A phenylalanine on a helix of the Priunavirus D3 protein offers its ring to a binder, beside a stretch of leucines and isoleucines edged with charged residues. Here a 94-residue minibinder covers that site. All structures and binding effects are evaluated computationally, not measured.

Target: MSELDKVALADRYVEVISAYPEDERPSITTEVVKQVAEEFGIPANSARLHISRDPRGVYIKKDSAKKSASADGEKKTGGTRTSKAAAQAELKAALLDAGAAEDKVAEGEEIIEKMTGKAALFLAELIRSITK

Starting binder, our first incumbent (the best design so far): SEEFMREIATEQLVNVLDGIIIFGLLGGNKKLFHFDPETGEYTEVPDPDIDEDKVFELTLLIADAIVERLPTAKELERFVKRTMRDFARFIANN

Here is the predicted structure of the unmutated complex.
């Protein structure tokens, strides 16, 4: 099994995405990563991992302007503590107990708060299974 | 090499964790999500409101916490395979 040629992977990403106008690149970067991953025979997240860590800084992040419109406002859980909120808090606690930096956990809260409680708890229990 | 095998297992871990987060963001709706526990690959109905870069950052945060505590490639590989099986069961039970 050959070692992955990370330079060739990143070069191919640049070649493909450069065929698009600069203002379109953030909107298609994920599709380009998936195309390149398929060409190299690796999972899409493996390709994203290596391209995003390429020291030349070639990875173009998806356009985040569309995502800011989804601010849901603060949830009020006044009558009962929902199992969803408790599960999400447990995931954050599991990460902190595992040594994750507090600022990194805070950055992840946006995603954690959108997950179902069952999925958050699954992840929390997974982390807890190796920190105990 | 041990380092190479750990990298492969880490890539598999990252993919499985990313799938778990995506499934949770899709409301745990198995009509929108498919996971193959033999390959660790998933597919989903795309959701343009999902911030894939922020999902990936959370995935890496969780992966780093796990990888730090599993010192050998063998232990990490076993953990990943168990996680894939447990996730398949989790999906089936939702």
């Amino acid at each position: 099994m050959s070692e992955l040629d990370k330079v060739a992977l990143a070069d191919r990403y640049v070649e493909v995405i450069s065929a698009y106008p600069e203002d379109e690149r953030p909107s298609i970067t994920t599709e380009v990563v998936k195309q390149v991953a398929e060409e190299f025979g690796i999972p899409a997240n493996s390709a994203r991992l290596h391209i995003s860590r390429d020291p030349r800084g070639v990875y173009i992040k998806k356009d985040s302007a569309k995502k800011s419109a989804s601010a849901d406002g603060e949830k009020k859980t006044g009558g009962t503590r929902t199992s969803k909120a408790a599960a999400q808090a447990e995931l954050k606690a599991a990460l902190l107990d595992a040594g994750a930096a507090e600022d990194k956990v805070a950055e992840g809260e946006e995603i954690i708060e959108k997950m179902t409680g069952k999925a958050a708890l699954f992840l929390a229990e997974l982390i807890r299974s190796i920190t105990k | 090499s041990e380092e190479f095998m750990r990298e492969i297992a880490t890539e598999q871990l990252v993919n499985v964790l990313d799938g778990i987060i995506i499934f949770g963001l899709l409301g745990g709706n198995k009509k929108l999500f498919h996971f193959d526990p033999e390959t660790g690959e998933y597919t989903e109905v795309p959701d343009p409101d999902i911030d894939e870069d922020k999902v990936f950052e959370l995935t890496l945060l969780i992966a780093d916490a796990i990888v730090e505590r599993l010192p050998t490639a063998k232990e990490l590989e076993r953990f990943v395979k168990r996680t894939m099986r447990d996730f398949a069961r989790f999906i089936a039970n939702n």

Binder Thr10, in helix 1, has no steady target contact, while Glu52, in helix 2, grazes target Thr30 and Arg48. Would T10R with E52F disrupt binding?

Prediction: No, binding is enhanced, and both substitutions carry forward. Binder Phe52 rests against target Arg48, while Arg10 finds no steady partner. A ring lying along arginine is a plausible benefit, but neither substitution is tested alone.

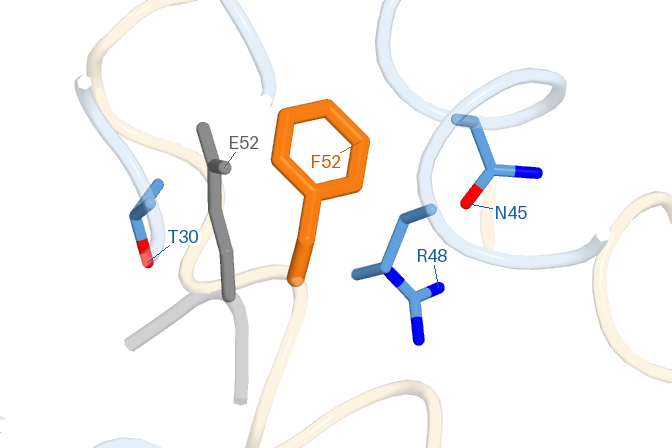
E52F near target Thr30, Asn45 and Arg48, with the old side chain gray, the new one orange and target residues blue. Each close-up shows one of several predicted models, with close polar atoms joined by dashes; the text counts only contacts that most of the models share.

In helix 2, binder Asp53 hydrogen-bonds to target Tyr59 and the Lys62 backbone, and binder Phe56 touches target Leu49 and Ser52. Is D53V with F56E an upgrade?

Prediction: No, it's a sideways move. Val53 meets target Tyr59 and Lys61, while Glu56 keeps target Leu49 and hydrogen-bonds to Ser52. Gains and losses may cancel.

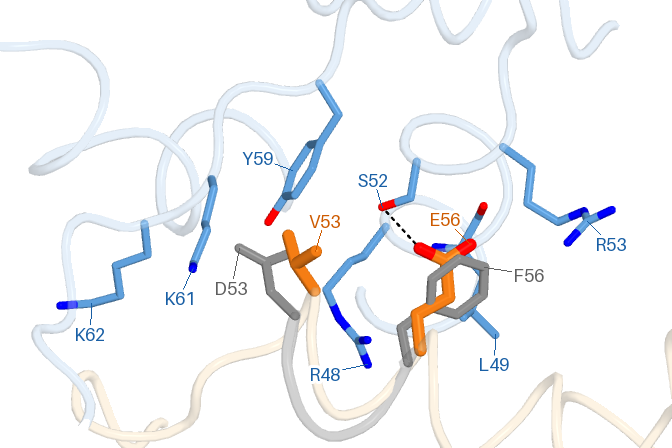
D53V and F56E near target Leu49, Ser52, Tyr59 and Lys61.

Binder Pro46, in a loop, lacks a steady partner, and Phe52 leans on target Arg48. Should P46E with F52E be avoided?

Prediction: Yes, binding drops. Both glutamates form salt bridges with target Lys34, and Glu52 also pairs with target Arg48. Charges pay to shed water, so these bridges may not repay the lost aromatic packing.

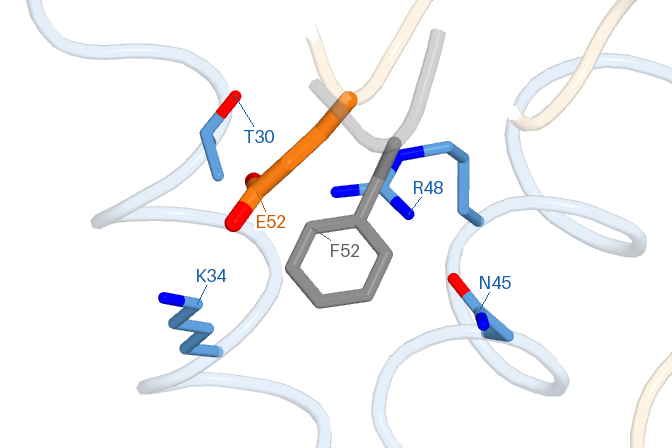
F52E near target Thr30, Lys34 and Arg48.

Binder Ile20, in helix 1, nestles against target Phe122 and Leu123. Does I20V show enhanced affinity over the incumbent?

Prediction: No, comparable. Valine reaches both partners, so the extra carbon of isoleucine appears dispensable.

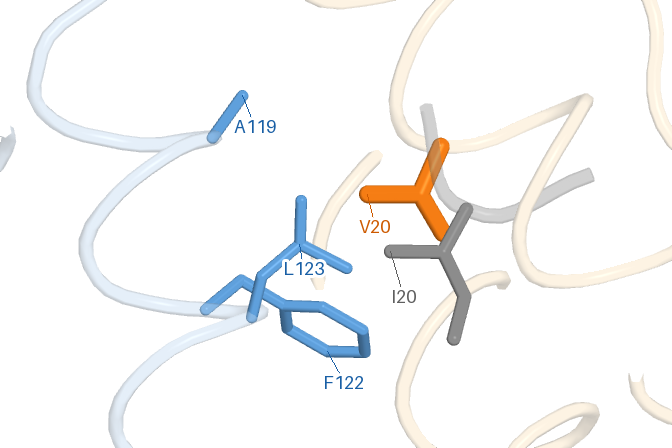
I20V near target Ala119, Phe122 and Leu123.

Binder Phe4, in helix 1, makes no lasting target contact in the incumbent. Could F4Y cost the binder some grip?

Prediction: No, the grip stays as before. Tyrosine is equally unengaged, which probably leaves its hydroxyl little to contribute.

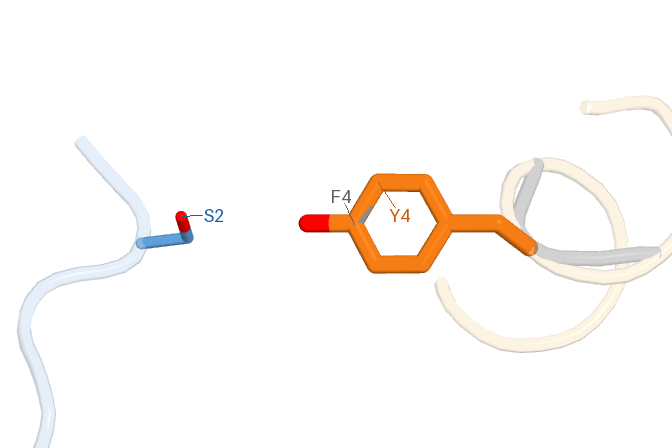
F4Y near target Ser2, with the old binder laid onto the new pose.

Binder Phe90, in helix 3, covers target Lys118, Ala119 and Phe122. Does F90V tighten or loosen the modelled complex?

Prediction: Neither. Valine gives up target Ala119 but keeps the other partners, suggesting that a ring is optional here.

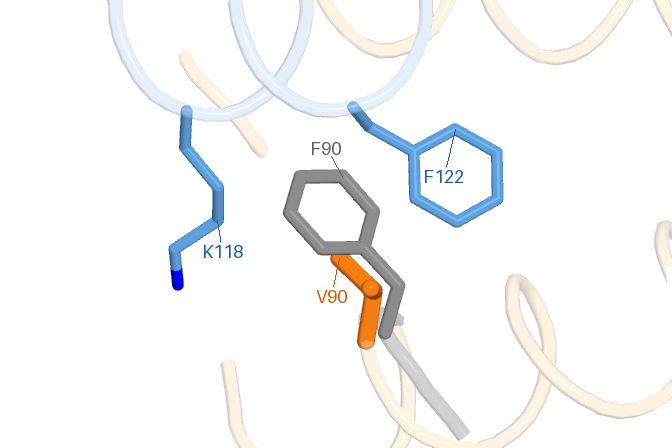
F90V near target Lys118 and Phe122, with the old binder superimposed on the new pose.

Binder Ile66, in helix 2, touches target Ile130. Would I66L disrupt binding?

Prediction: No, binding looks undisturbed. Leucine keeps that contact and adds target Ile127. Either hydrophobic shape seems to fit, and an added contact need not bring a gain.

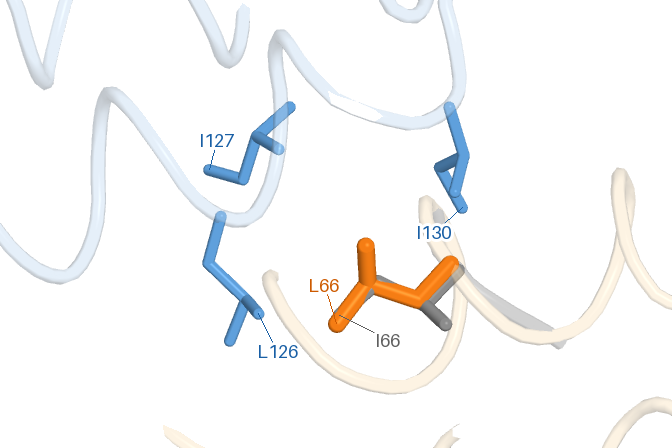
I66L near target Leu126, Ile127 and Ile130, with the old binder overlaid.

Binder Phe56 lies against target Leu49 and Ser52. Is F56L an upgrade over the incumbent?

Prediction: No, it comes out about level. Leucine contacts target Arg53 instead. Since glutamate is also tolerated alongside D53V, this position seems permissive.

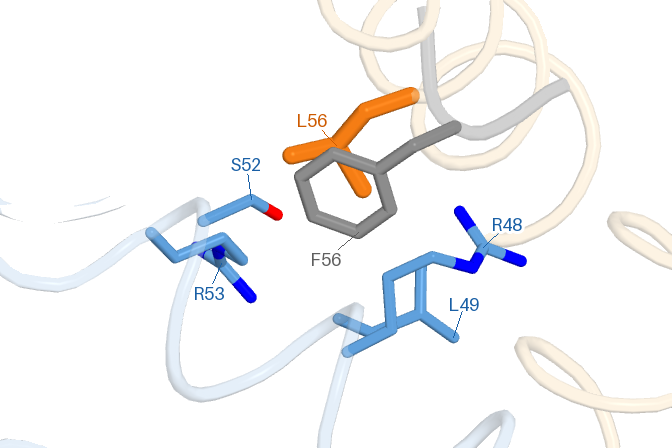
F56L near target Leu49, Ser52 and Arg53.

Binder Ile62, in helix 2, sits among target Leu95, Leu123 and Ile127, while binder Asp86, in helix 3, touches target Phe122. Should I62K with D86N be avoided?

Prediction: Yes, binding drops sharply. The binder cannot be placed reliably, so its new contacts are unknown. Lysine's charge in a hydrophobic patch is the likelier culprit, though D86N may contribute.

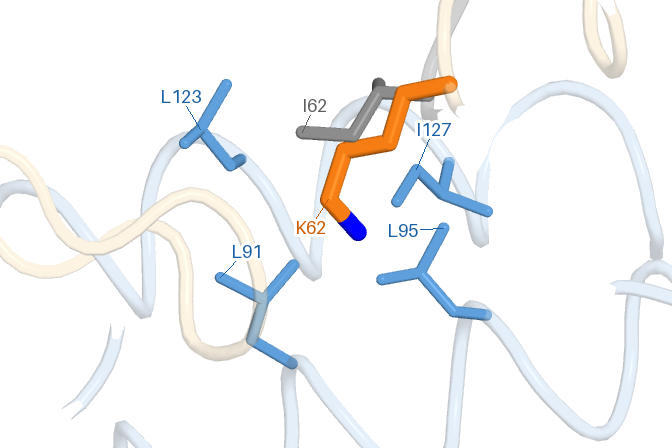
I62K laid onto the earlier pose, near target Leu95, Leu123 and Ile127.

Binder Phe87, in helix 3, meets target Phe122. Does F87L show enhanced affinity?

Prediction: No, affinity is similar. Leucine holds the same partner, so hydrophobic bulk apparently serves as well as a ring.

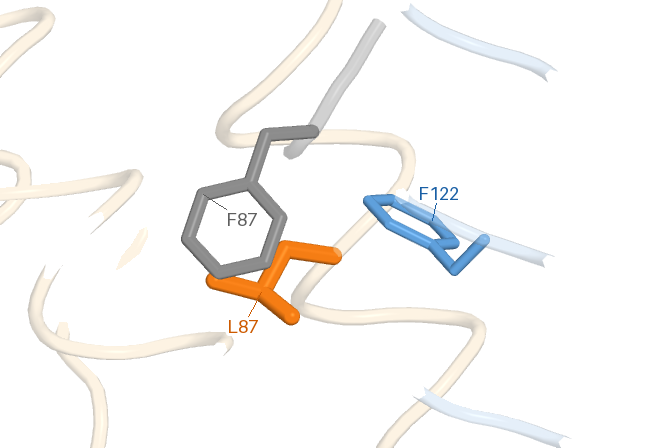
F87L beside target Phe122.

Binder Glu44, in strand 2, brushes target Asn45, and binder Ile62 occupies its hydrophobic patch. Could E44I with I62R cost the binder some grip?

Prediction: Yes, the grip loosens greatly. Ile44 has no steady partner. Arg62 still touches target Leu95, Leu123 and Ile127, but binder Leu58 loses target Ile112 and binder Leu61 loses target Leu95. A long, charged side chain probably unsettles the surrounding packing, although again two substitutions come together.

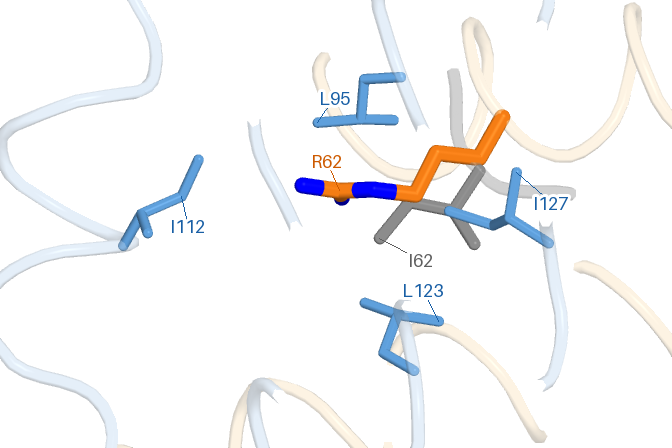
I62R among target Leu95, Ile112, Leu123 and Ile127.

Binder Asp51, in a loop, only skims target Ile111. Does D51E tighten or loosen the modelled complex?

Prediction: Neither. Glutamate forms a salt bridge with target Lys114 but also approaches target Glu110, so repulsion may offset attraction.

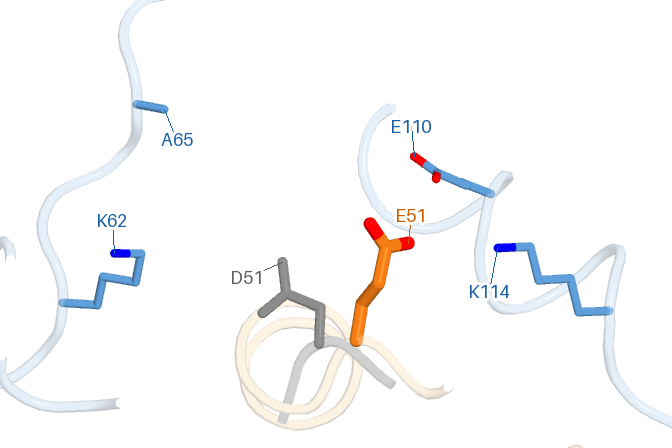
D51E near target Glu110 and Lys114.

Binder Asp53 has its hydrogen bonds to target Tyr59 and the Lys62 backbone. Would D53S disrupt binding?

Prediction: No, binding looks much the same. Serine makes no lasting contact, which suggests that those bonds add little.

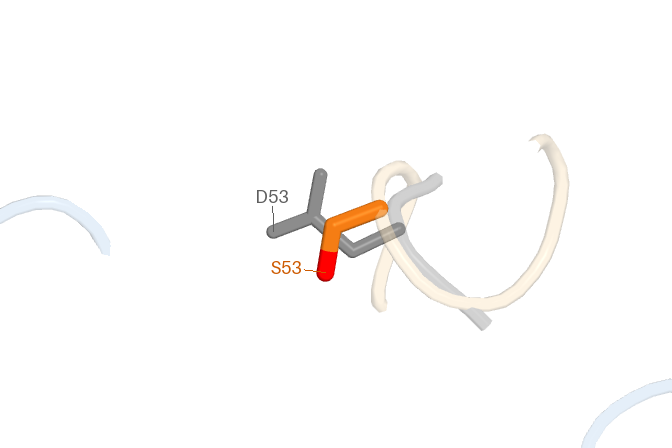
D53S with the old binder overlaid and no target residue close enough to draw.

Binder Glu44 scarcely reaches target Asn45. Is E44W an upgrade?

Prediction: No, it's a step sideways. Tryptophan finds no steady partner. Tolerance of so large a change points to I62R as the likely cause of the loss with E44I and I62R.

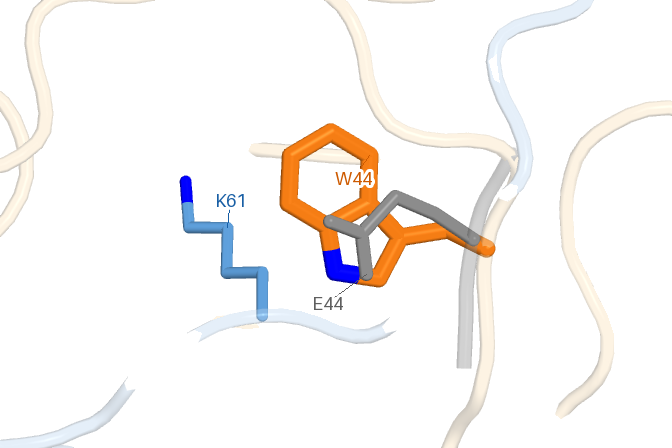
E44W near target Lys61, with the old binder overlaid.

Binder Glu57, in helix 2, forms a salt bridge with target Lys61. Should E57D be avoided?

Prediction: Not necessarily; it's neutral. The shorter aspartate keeps the bridge, perhaps because lysine is flexible. The incumbent still carries only T10R and E52F.

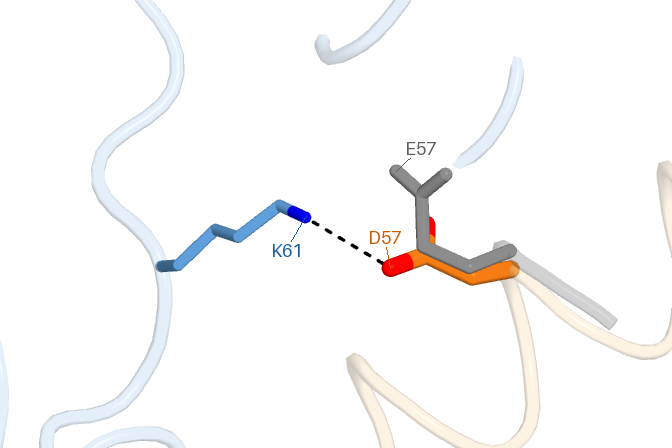
E57D beside target Lys61.

Binder Phe90 spans target Lys118, Ala119 and Phe122. Does F90M show enhanced affinity over the incumbent?

Prediction: Yes, enhanced, and this design becomes the incumbent. Methionine touches target Lys118 and Phe122, just as valine does without a gain, so the contacts alone don't explain the result. Its flexible chain may fit more snugly.

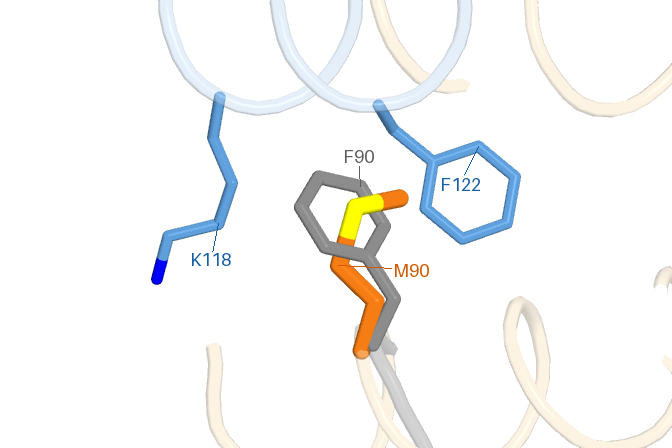
F90M near target Lys118 and Phe122, with the old binder overlaid.

In the new incumbent, binder Glu44 grazes target Asn45, and binder Phe52 rests on target Arg48. Could E44Q with F52D cost the binder some grip?

Prediction: Yes, the grip loosens. Gln44 is unengaged, and binder Tyr42 loses target Asn45. Asp52 touches target Thr30 and forms a salt bridge with target Lys34. As with glutamate, an acid seems a poor trade for the ring, though its effect is not isolated.

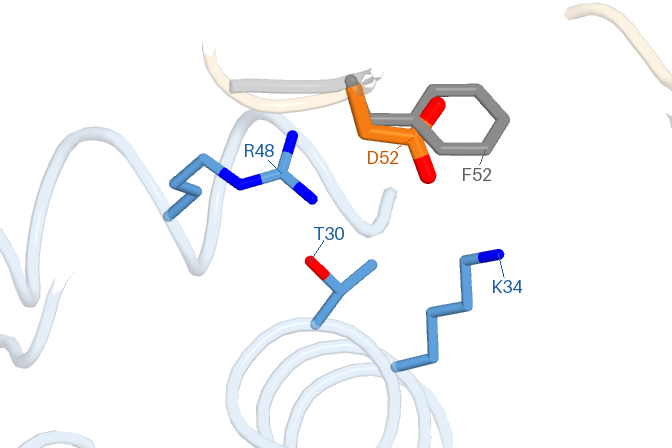
F52D near target Thr30, Lys34 and Arg48, with the old binder overlaid.

The best design combines T10R, E52F and F90M. It is predicted to bind far better than the start, with a confidently modelled interface.

Final binder: SEEFMREIAREQLVNVLDGIIIFGLLGGNKKLFHFDPETGEYTEVPDPDIDFDKVFELTLLIADAIVERLPTAKELERFVKRTMRDFARMIANN

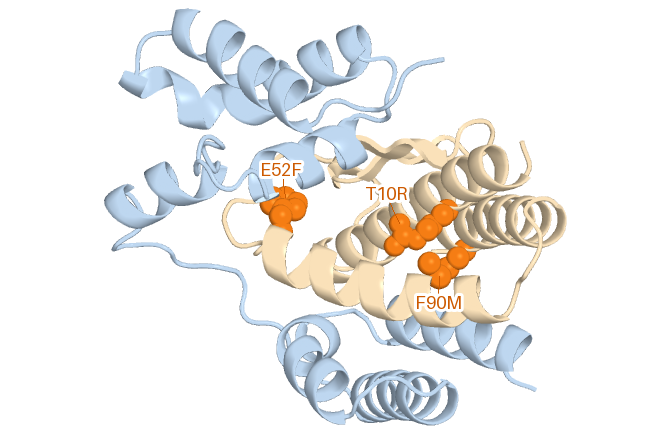
The final complex, with the target pale blue, the binder pale orange and the T10R, E52F and F90M side chains as orange spheres.

The predictions favor a broad hydrophobic face. Binder Leu58, Leu61, Ile62 and Ile66 cover the target's leucines and isoleucines, while binder Ile20, Phe87 and Met90 gather around target Phe122. Similar nonpolar side chains serve at binder positions 20, 66 and 87, and methionine is the best of those tried at 90. Designs with phenylalanine at 52, against target Arg48, fare better than those with an acid there.

Several polar contacts persist untested: binder Gly24 shares a backbone hydrogen bond with target Thr116, binder Lys54 pairs with target Glu110, and binder Arg69 bonds to the backbone of target Ala98. Binder positions 4, 44, 51, 53, 56 and 57 accept the single substitutions tried without benefit.

Above all, the predictions favor keeping binder position 62 hydrophobic, avoiding lysine or arginine there, and preserving nonpolar packing rather than trading it for salt bridges.